The target is the arsenical resistance operon repressor from Pseudomonadota.

Target sequence: MNEQAHAMTLLKDCIPIFTVLSDENRHLILKLLLENGAMRVNDITENLHLSRPAVSHHLKIMLGANAVSVEQIGKERFYSLAMKDEIEKMGELVALMKKYCPSNQK

Starting binder sequence: SKFGGVSREEMVEIASSMARMLRQAIRERGSESPELKARLEQALRRAESVIRRAETEPDDFLLWLAFLSAAGAFLFAMA

Predicted structure:
Amino acid sequence: MNEQAHAMTLLKDCIPIFTVLSDENRHLILKLLLENGAMRVNDITENLHLSRPAVSHHLKIMLGANAVSVEQIGKERFYSLAMKDEIEKMGELVALMKKYCPSNQK
Amino acid sequence: SKFGGVSREEMVEIASSMARMLRQAIRERGSESPELKARLEQALRRAESVIRRAETEPDDFLLWLAFLSAAGAFLFAMA
Repeated sequence: MNEQAHAMTLLKDCIPIFTVLSDENRHLILKLLLENGAMRVNDITENLHLSRPAVSHHLKIMLGANAVSVEQIGKERFYSLAMKDEIEKMGELVALMKKYCPSNQK
Repeated sequence: SKFGGVSREEMVEIASSMARMLRQAIRERGSESPELKARLEQALRRAESVIRRAETEPDDFLLWLAFLSAAGAFLFAMA
């Protein structure tokens, strides 16, 4: 098996989640969801220095990349953390990086 | 950390190695195209951010997310 080809496949599979992680505000949203569980857009907005439309825009991006999931309960939408598969793929990429990183010289 | 099994110390060590490799890549390959140079410089800024934030960011999860962002940018730029 060609480990470089495998690493490229993993990298391509992770592009959507790397796009999510490129914005520090989305990091804060992920932290809120990790700490509090499912949250509505208004609940998330109250904890950030962003407008509600900006938070909603970030959540739409995160939903499209499977970083979060959404559930409708009655008339309200609740967002939850949903990065388990992506985190596993990223772990594999990091393990491959460590294997080919020059820091193994010692 | 429950993400990837990488310690805070390892994140800093890897980010430092990435930064060194990125500086070298910018010197050697940065004139090949503006797009490549931009990708390499973005990856470098993210690796440097991890190193700085490791001293000031008490939340391991936030540091881990910054680290993943740097690692992804590094891999994408170096591929």

All structures here, and the effects of every edit, are computed rather than measured.

Problem: Ser69, in the binder's third helix, rests against target Leu21 and hydrogen-bonds to its backbone. What does Ser69Ile do?

Solution: Predicted affinity decreases sharply, so Ser69 stays. The variant cannot be placed reliably on the target. Isoleucine cannot make the side-chain hydrogen bond, but the larger difficulty may be fitting a bulky, branched group so near the target's backbone.

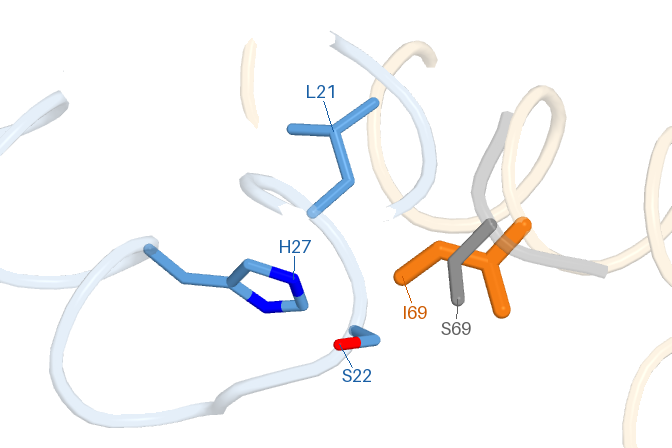
Ser69Ile is shown with the old side chain in gray, the new one in orange, and target Leu21, Ser22 and His27 in blue. Here and below, any dashes link polar atoms that lie close in one sampled model; a bond that most other predictions lack is treated as absent in the text.

Problem: Asp59, in a binder loop, forms a salt bridge with target Lys31 but also lies near the like-charged Glu35. How does Asp59Thr fare?

Solution: The edit decreases predicted affinity and is dropped. No dependable complex emerges. Neutral threonine would remove both the attraction and the repulsion, so the salt bridge may be worth more than Glu35 costs.

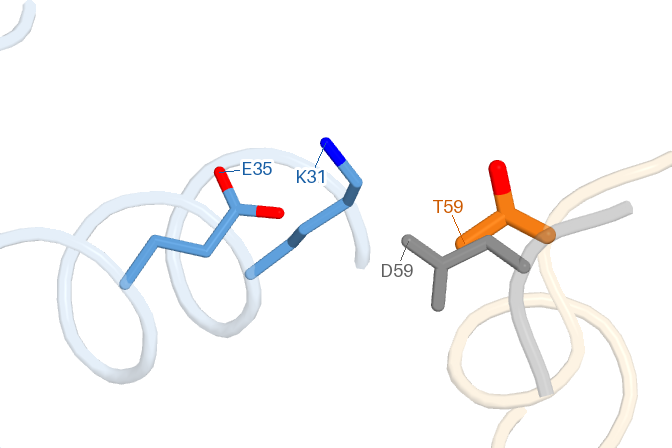
Asp59Thr is shown with target Lys31 and Glu35.

Problem: Phe76, late in the binder's third helix, only grazes target Leu11. What follows from Phe76Leu?

Solution: Predicted affinity increases, making this the best design so far. Leu76 settles against target Leu11 and Ile15, although binder Ala79 loses contact with target Met8. Leucine probably fits this hydrophobic patch more closely than a rigid ring does.

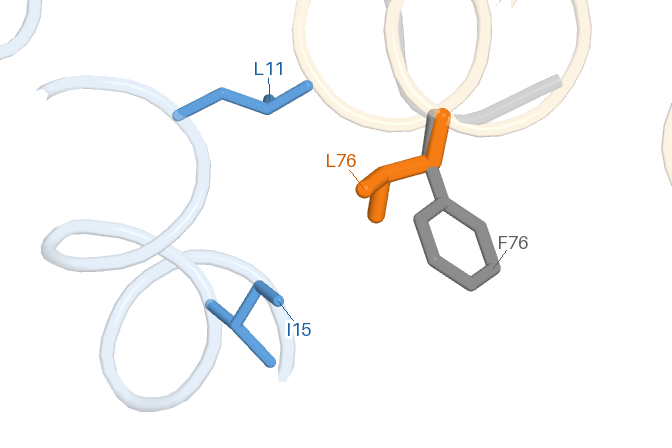
Phe76Leu appears beside target Leu11 and Ile15.

Problem: Arg53, in the binder's second helix, forms a salt bridge with target Glu24. Binder Ser69 hydrogen-bonds to target Leu21, and binder Leu76 meets target Leu11 and Ile15. What do Arg53Pro, Ser69Gly and Leu76His do together?

Solution: Predicted affinity decreases greatly, and none is kept. Pro53 and His76 make no lasting target contact and Gly69 only brushes target Leu21, though binder Arg46 gains a hydrogen bond to the backbone of target Ser22. Lost contacts and the tendency of proline and glycine to destabilize helices could all contribute.

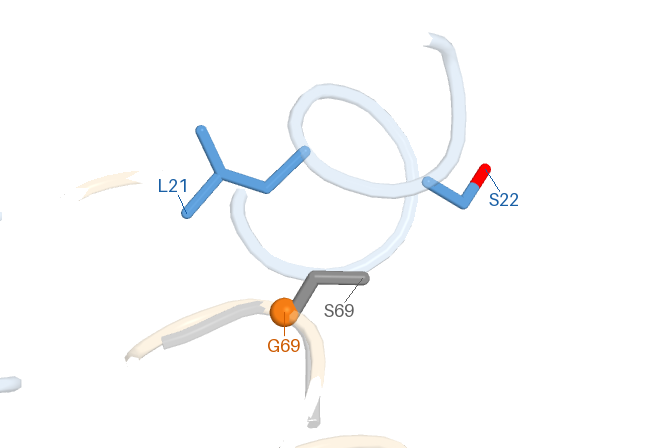
Ser69Gly is drawn with target Leu21 and Ser22.

Problem: Phe61, early in the binder's third helix, lies against target Leu30, Lys31 and Leu34. What happens when Phe61Val is combined with Arg53Asn, at the salt bridge to target Glu24, and Leu76Tyr, facing target Leu11 and Ile15?

Solution: A large decrease in predicted affinity rules the variant out. Val61 reaches only target Lys31, while Asn53 and Tyr76 hold no consistent contact. Three separate patches lose interactions, so the cost may be shared.

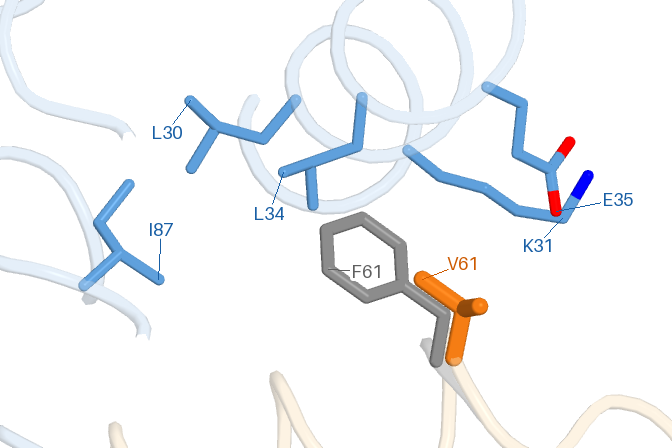
Phe61Val is shown among target Leu30, Lys31, Leu34, Glu35 and Ile87.

Problem: Ile14, in the binder's first helix, leans on target Lys98. What is the effect of Ile14Trp?

Solution: Predicted affinity decreases, and isoleucine remains. Trp14 touches target Val94 as well as Lys98, but binder Ala71 loses target Met97. The large ring may gain its contact by nudging the neighboring helix out of place.

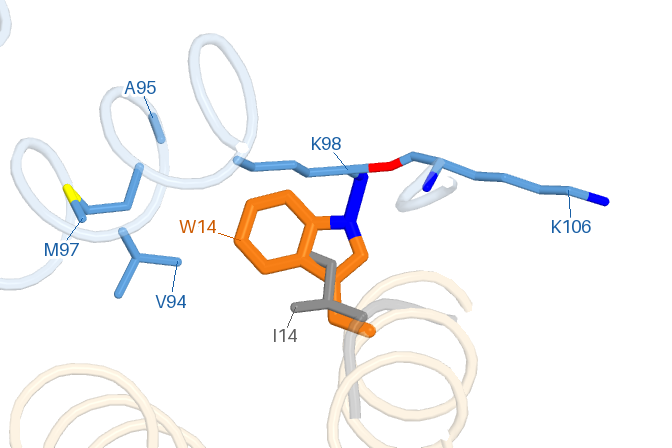
Ile14Trp appears with target Val94, Ala95, Met97, Lys98 and Lys106.

Problem: Leu68, midway along the binder's third helix, contacts target Leu21 and Met90. How does Leu68Val compare?

Solution: It decreases predicted affinity and is set aside. Val68 retains both target partners and adds Phe18, so the contacts do not explain the result. One possibility is that valine, which branches right next to the backbone, suits this helical position poorly.

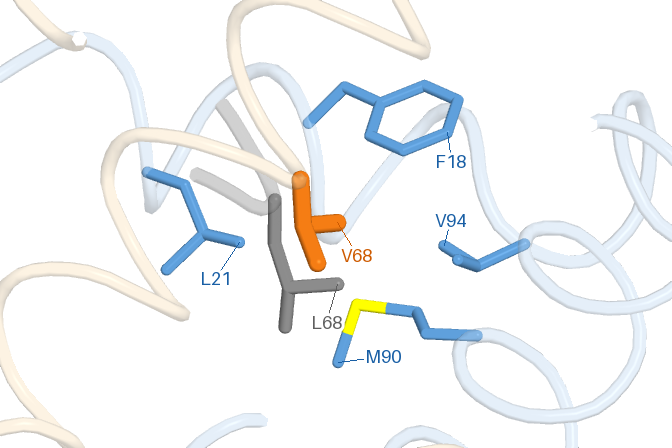
Leu68Val is drawn with target Phe18, Leu21, Met90 and Val94.

Problem: In the binder's first helix, Met21 skims target Cys101. In its third, Leu65 sits among target Leu21, His27 and Leu30, while Phe74 touches target Met97. What results from Met21Ser, Leu65Glu and Phe74Tyr?

Solution: Predicted affinity decreases steeply, and the edits are discarded. The binder's position becomes uncertain. Placing a charged glutamate among leucines is a plausible cause, though its effect cannot be separated from the other edits.

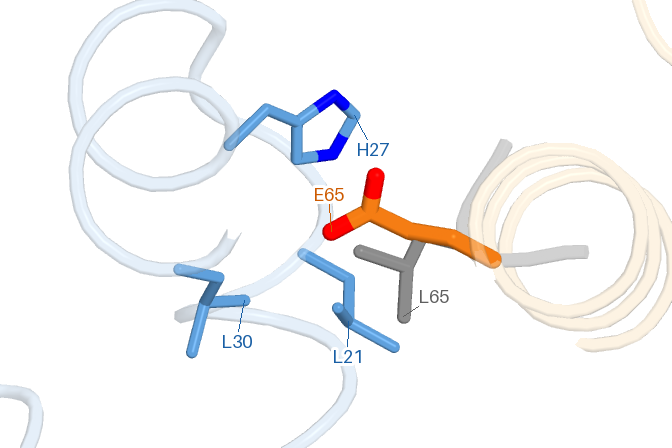
Leu65Glu is shown with target Leu21, His27 and Leu30.

Problem: Ala66, in the binder's third helix, makes only glancing contact with target His27. What does Ala66Arg do?

Solution: This edit increases predicted affinity and joins Phe76Leu in the best design so far. Arg66 lies along target Glu24 and forms a salt bridge with it, and binder Ala79 regains target Met8. The long, positive side chain appears to exploit an acidic group beyond alanine's reach.

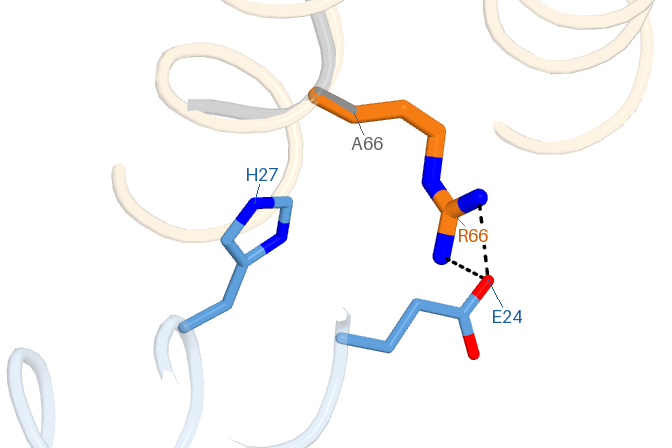
Ala66Arg appears beside target Glu24 and His27.

Problem: Glu13, in the binder's first helix, scarcely reaches target Ser103. How does Glu13Gln fare?

Solution: Predicted affinity is essentially unchanged, so Glu13 stays. Gln13 has no persistent partner on the target, suggesting that charge matters little at this peripheral position.

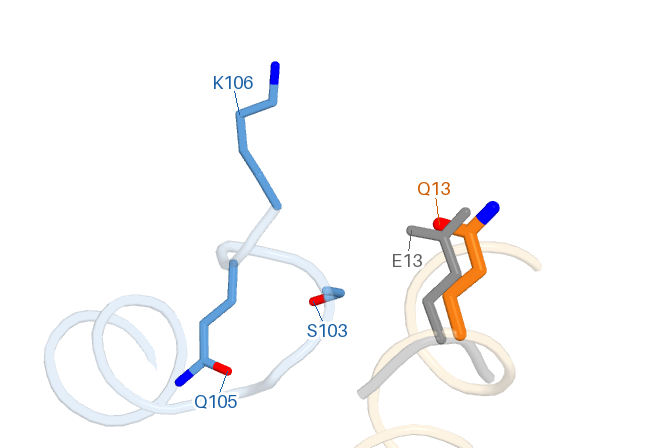
Glu13Gln is drawn with target Ser103, Gln105 and Lys106.

Problem: Along the binder's third helix, Leu65 now contacts target His27 and Leu30, Ala71 meets target Met97, and Leu76 meets target Leu11 and Ile15. What comes of Leu65Val, Ala71Val and Leu76Gly?

Solution: Together they greatly decrease predicted affinity and are dropped. Val65 touches target Leu21 and His27, and Val71 keeps target Met97, but Gly76 has no side chain to cover its patch. That gap may contribute, as may the lower helix preference of all three replacements.

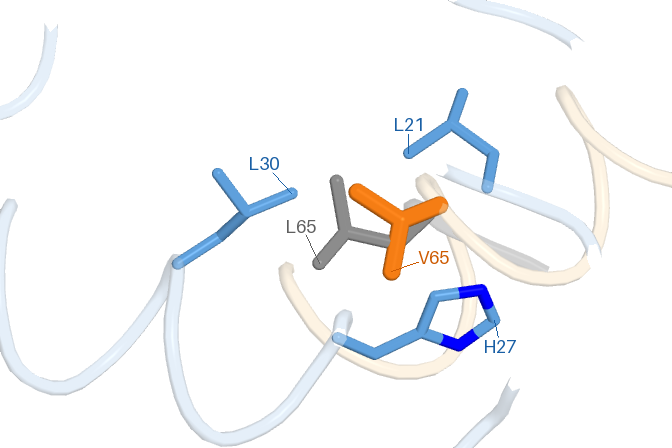
Leu65Val is shown with target Leu21, His27 and Leu30.

Problem: Leu62, in the binder's third helix, nestles against target His27, Leu28 and Lys31. What happens with Leu62Phe?

Solution: Predicted affinity decreases sharply, and leucine is retained. Phe62 touches the same residues, but packing is lost elsewhere: binder Asp59 against target Lys31, binder Arg66 against target Glu24, and binder Ala79 against target Met8. The ring probably acts as a wedge that shifts the binder.

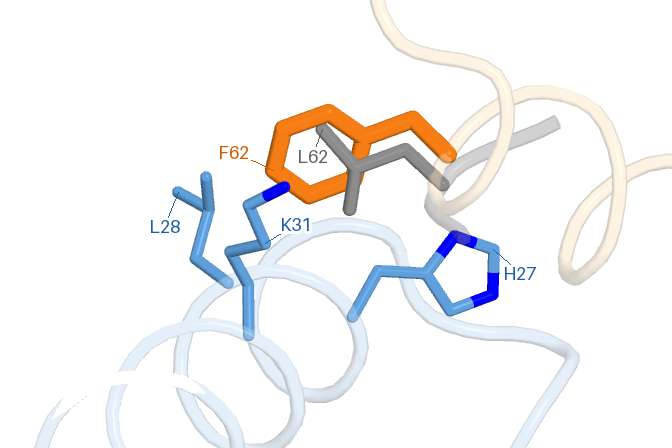
Leu62Phe appears with target His27, Leu28 and Lys31.

Problem: Leu75, in the binder's third helix, contacts target Leu11, Leu93 and Met97. What is the effect of Leu75Met?

Solution: Predicted affinity holds about level, and the edit is not adopted. Met75 keeps the same partners, although binder Arg66 packs less closely against target Glu24. This patch seems to accept either of these similarly sized hydrophobic side chains.

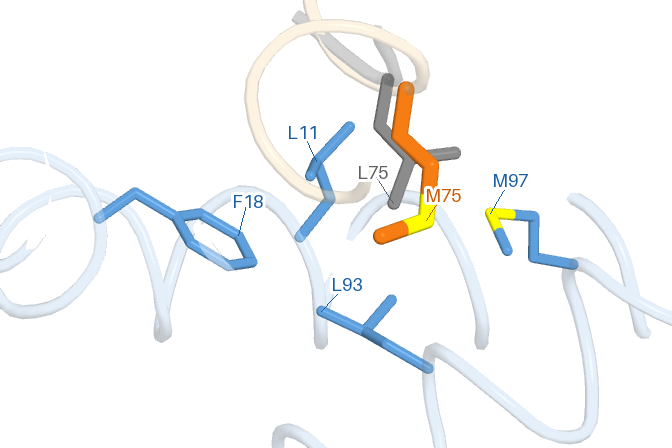
Leu75Met is drawn with target Leu11, Phe18, Leu93 and Met97.

Problem: Binder Phe61 covers target Leu30, Lys31 and Leu34, binder Leu65 meets target His27 and Leu30, and binder Arg66 pairs with target Glu24. What do Phe61Val, Leu65Gln and Arg66Asn do?

Solution: The decrease in predicted affinity is large, and none carries forward. No trustworthy arrangement of the two chains is found. Shrinking one hydrophobic side chain, making another polar and removing a charge probably undermine this stretch of helix, in unknown proportions.

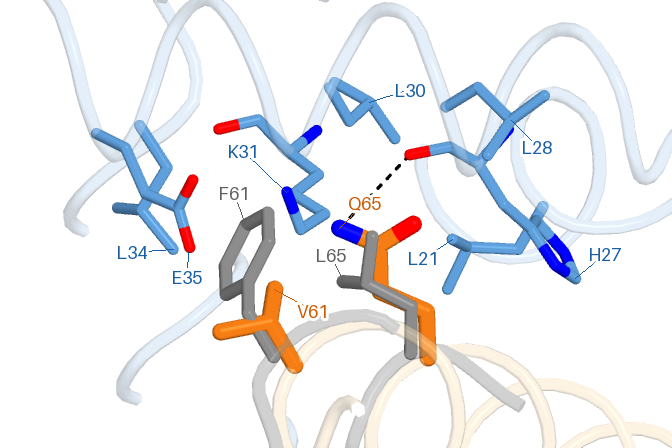
Leu65Gln and Phe61Val are shown with target Leu21, His27, Leu28, Leu30, Lys31, Leu34 and Glu35.

Problem: Gly72, in the binder's third helix, lightly touches target Phe18. How does Gly72Tyr fare alongside Phe61Lys, facing target Leu30, Lys31 and Leu34, and Leu76Val, facing target Leu11 and Ile15?

Solution: Predicted affinity decreases greatly, leaving the best design so far in place. The variant has no reliable placement, so explanations are tentative. Tyrosine may not fit where glycine sat, Lys61 would bring positive charge near target Lys31, and valine has less reach than leucine.

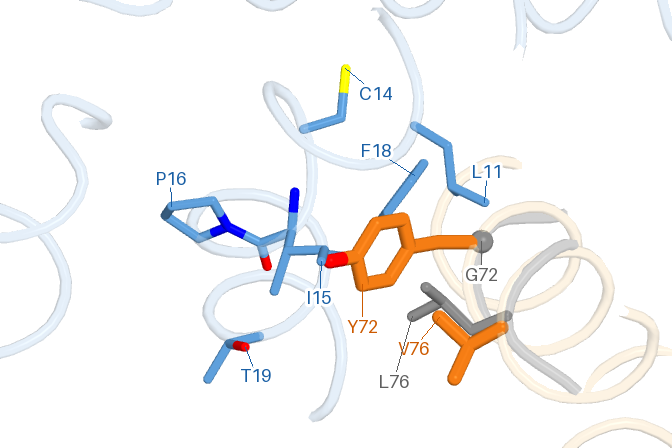
Gly72Tyr and Leu76Val are overlaid on the earlier design's pose, with target Leu11, Cys14, Ile15, Pro16, Phe18 and Thr19.

Problem: In the binder's first helix, Arg20 grazes target Gln105; in its second, Arg46 rests on target Ser22; and in its third, Phe67 lies against target Val94. What follows from Arg20Tyr, Arg46His and Phe67Asn?

Solution: The combination steeply decreases predicted affinity and is discarded. Tyr20 and His46 make no stable contact, and Asn67 hardly reaches target Val94, though binder Glu10 gains packing against target Lys98. The losses at positions 46 and 67 seem the likelier causes, but neither is tested alone.

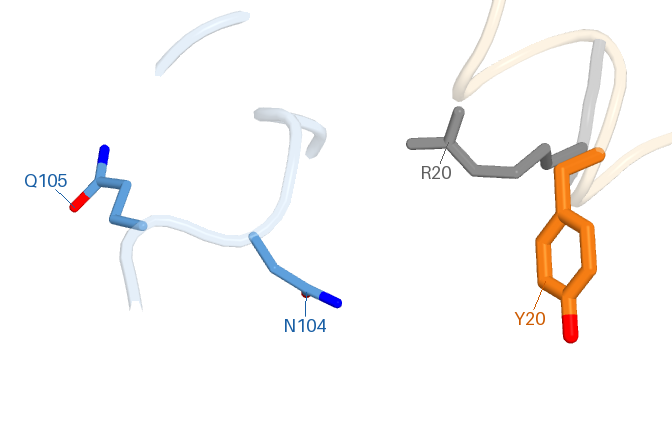
Arg20Tyr appears beside target Asn104 and Gln105.

Problem: Binder Leu65 sits against target His27 and Leu30. What does Leu65Tyr do on its own?

Solution: Predicted affinity decreases sharply, so Leu65 stays. Tyr65 keeps both target partners and adds Leu21, but binder Phe61 loses target Leu30 and binder Ala79 loses target Met8. The larger, polar-tipped ring probably crowds a site that leucine already fills.

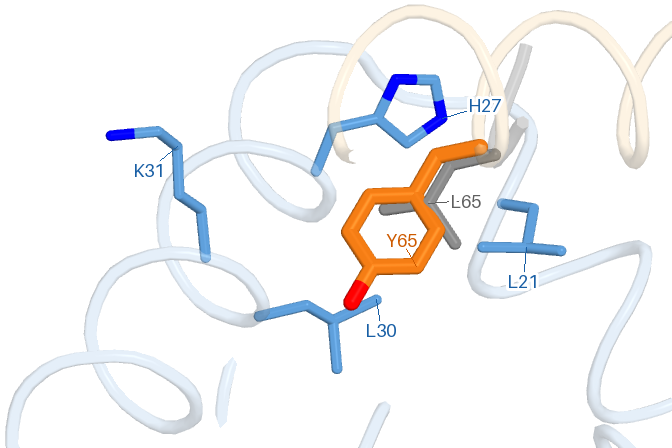
Leu65Tyr is drawn with target Leu21, His27, Leu30 and Lys31.

Problem: Binder Arg66 pairs with target Glu24, binder Leu68 contacts target Leu21 and Met90, and binder Ser69 hydrogen-bonds to the backbone of target Leu21. What results from Arg66Ser, Leu68Ala and Ser69Ala?

Solution: Predicted affinity increases, and all three edits are kept. Ser66 gives up the salt bridge and just brushes target His27, Ala68 only skims target Phe18, Leu21 and Met90, and Ala69 rests on target Leu21 without the hydrogen bond. These contacts do not account for the gain. Smaller side chains may let the helix seat more closely, and alanine may stabilize it, but no single edit can take the credit.

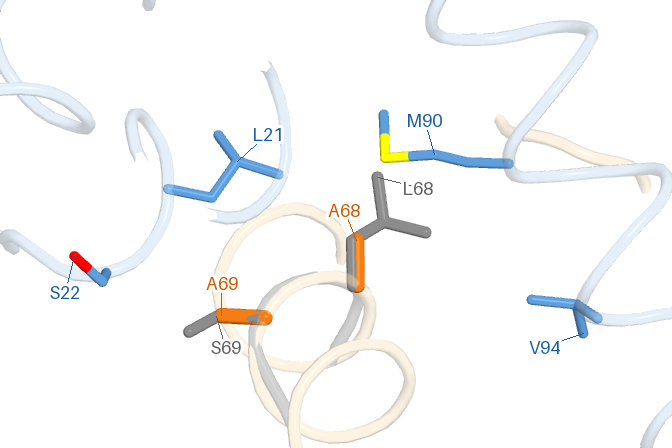
Leu68Ala and Ser69Ala are shown with target Leu21, Ser22, Met90 and Val94.

This last variant is the best overall, with a large increase in predicted affinity over the start and a confidently modelled interface. It differs from the starting binder by Ala66Ser, Leu68Ala, Ser69Ala and Phe76Leu.

Final binder sequence: SKFGGVSREEMVEIASSMARMLRQAIRERGSESPELKARLEQALRRAESVIRRAETEPDDFLLWLSFAAAAGAFLLAMA

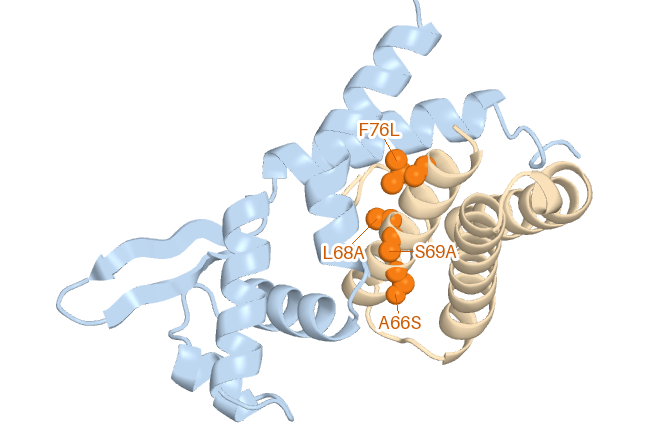
The whole final complex shows the target in pale blue and the binder in pale orange, with side chains that differ from the start as orange spheres.

The predictions favor a binder whose third helix carries the interface with closely fitted hydrophobic side chains. At one end, Phe61, Leu62 and Leu65 cover the surface around target His27, Leu30 and Lys31. At the other, leucine or methionine at 75 meets target Leu11, Leu93 and Met97, and leucine at 76 meets target Leu11 and Ile15. Between them, binder Trp64, Phe67, Ala71 and Phe74 line the target from Ile87 to Cys101. The middle of the helix does best with small residues: Ser66, Ala68 and Ala69, favored as a set, with Gly72 retained.

Around this core, the favored design keeps salt bridges from binder Glu10, Arg53 and Asp59 to target Lys98, Glu24 and Lys31 respectively, though only Asp59 is tested alone. Binder Arg46 adds a hydrogen bond to the backbone of target Ser22. A salt bridge from position 66 helps in one setting but is not essential, and the hydrogen bond from position 69 is also dispensable.

The predictions disfavor the aromatic replacements tried at binder positions 14, 62 and 65, as well as valine at 68 and isoleucine at 69. Combinations that put polar side chains on the hydrophobic face, or add proline or glycine to the helices, also fare poorly. Against this target, the fit of the whole helix appears to matter more to predicted affinity than an extra contact from any one side chain.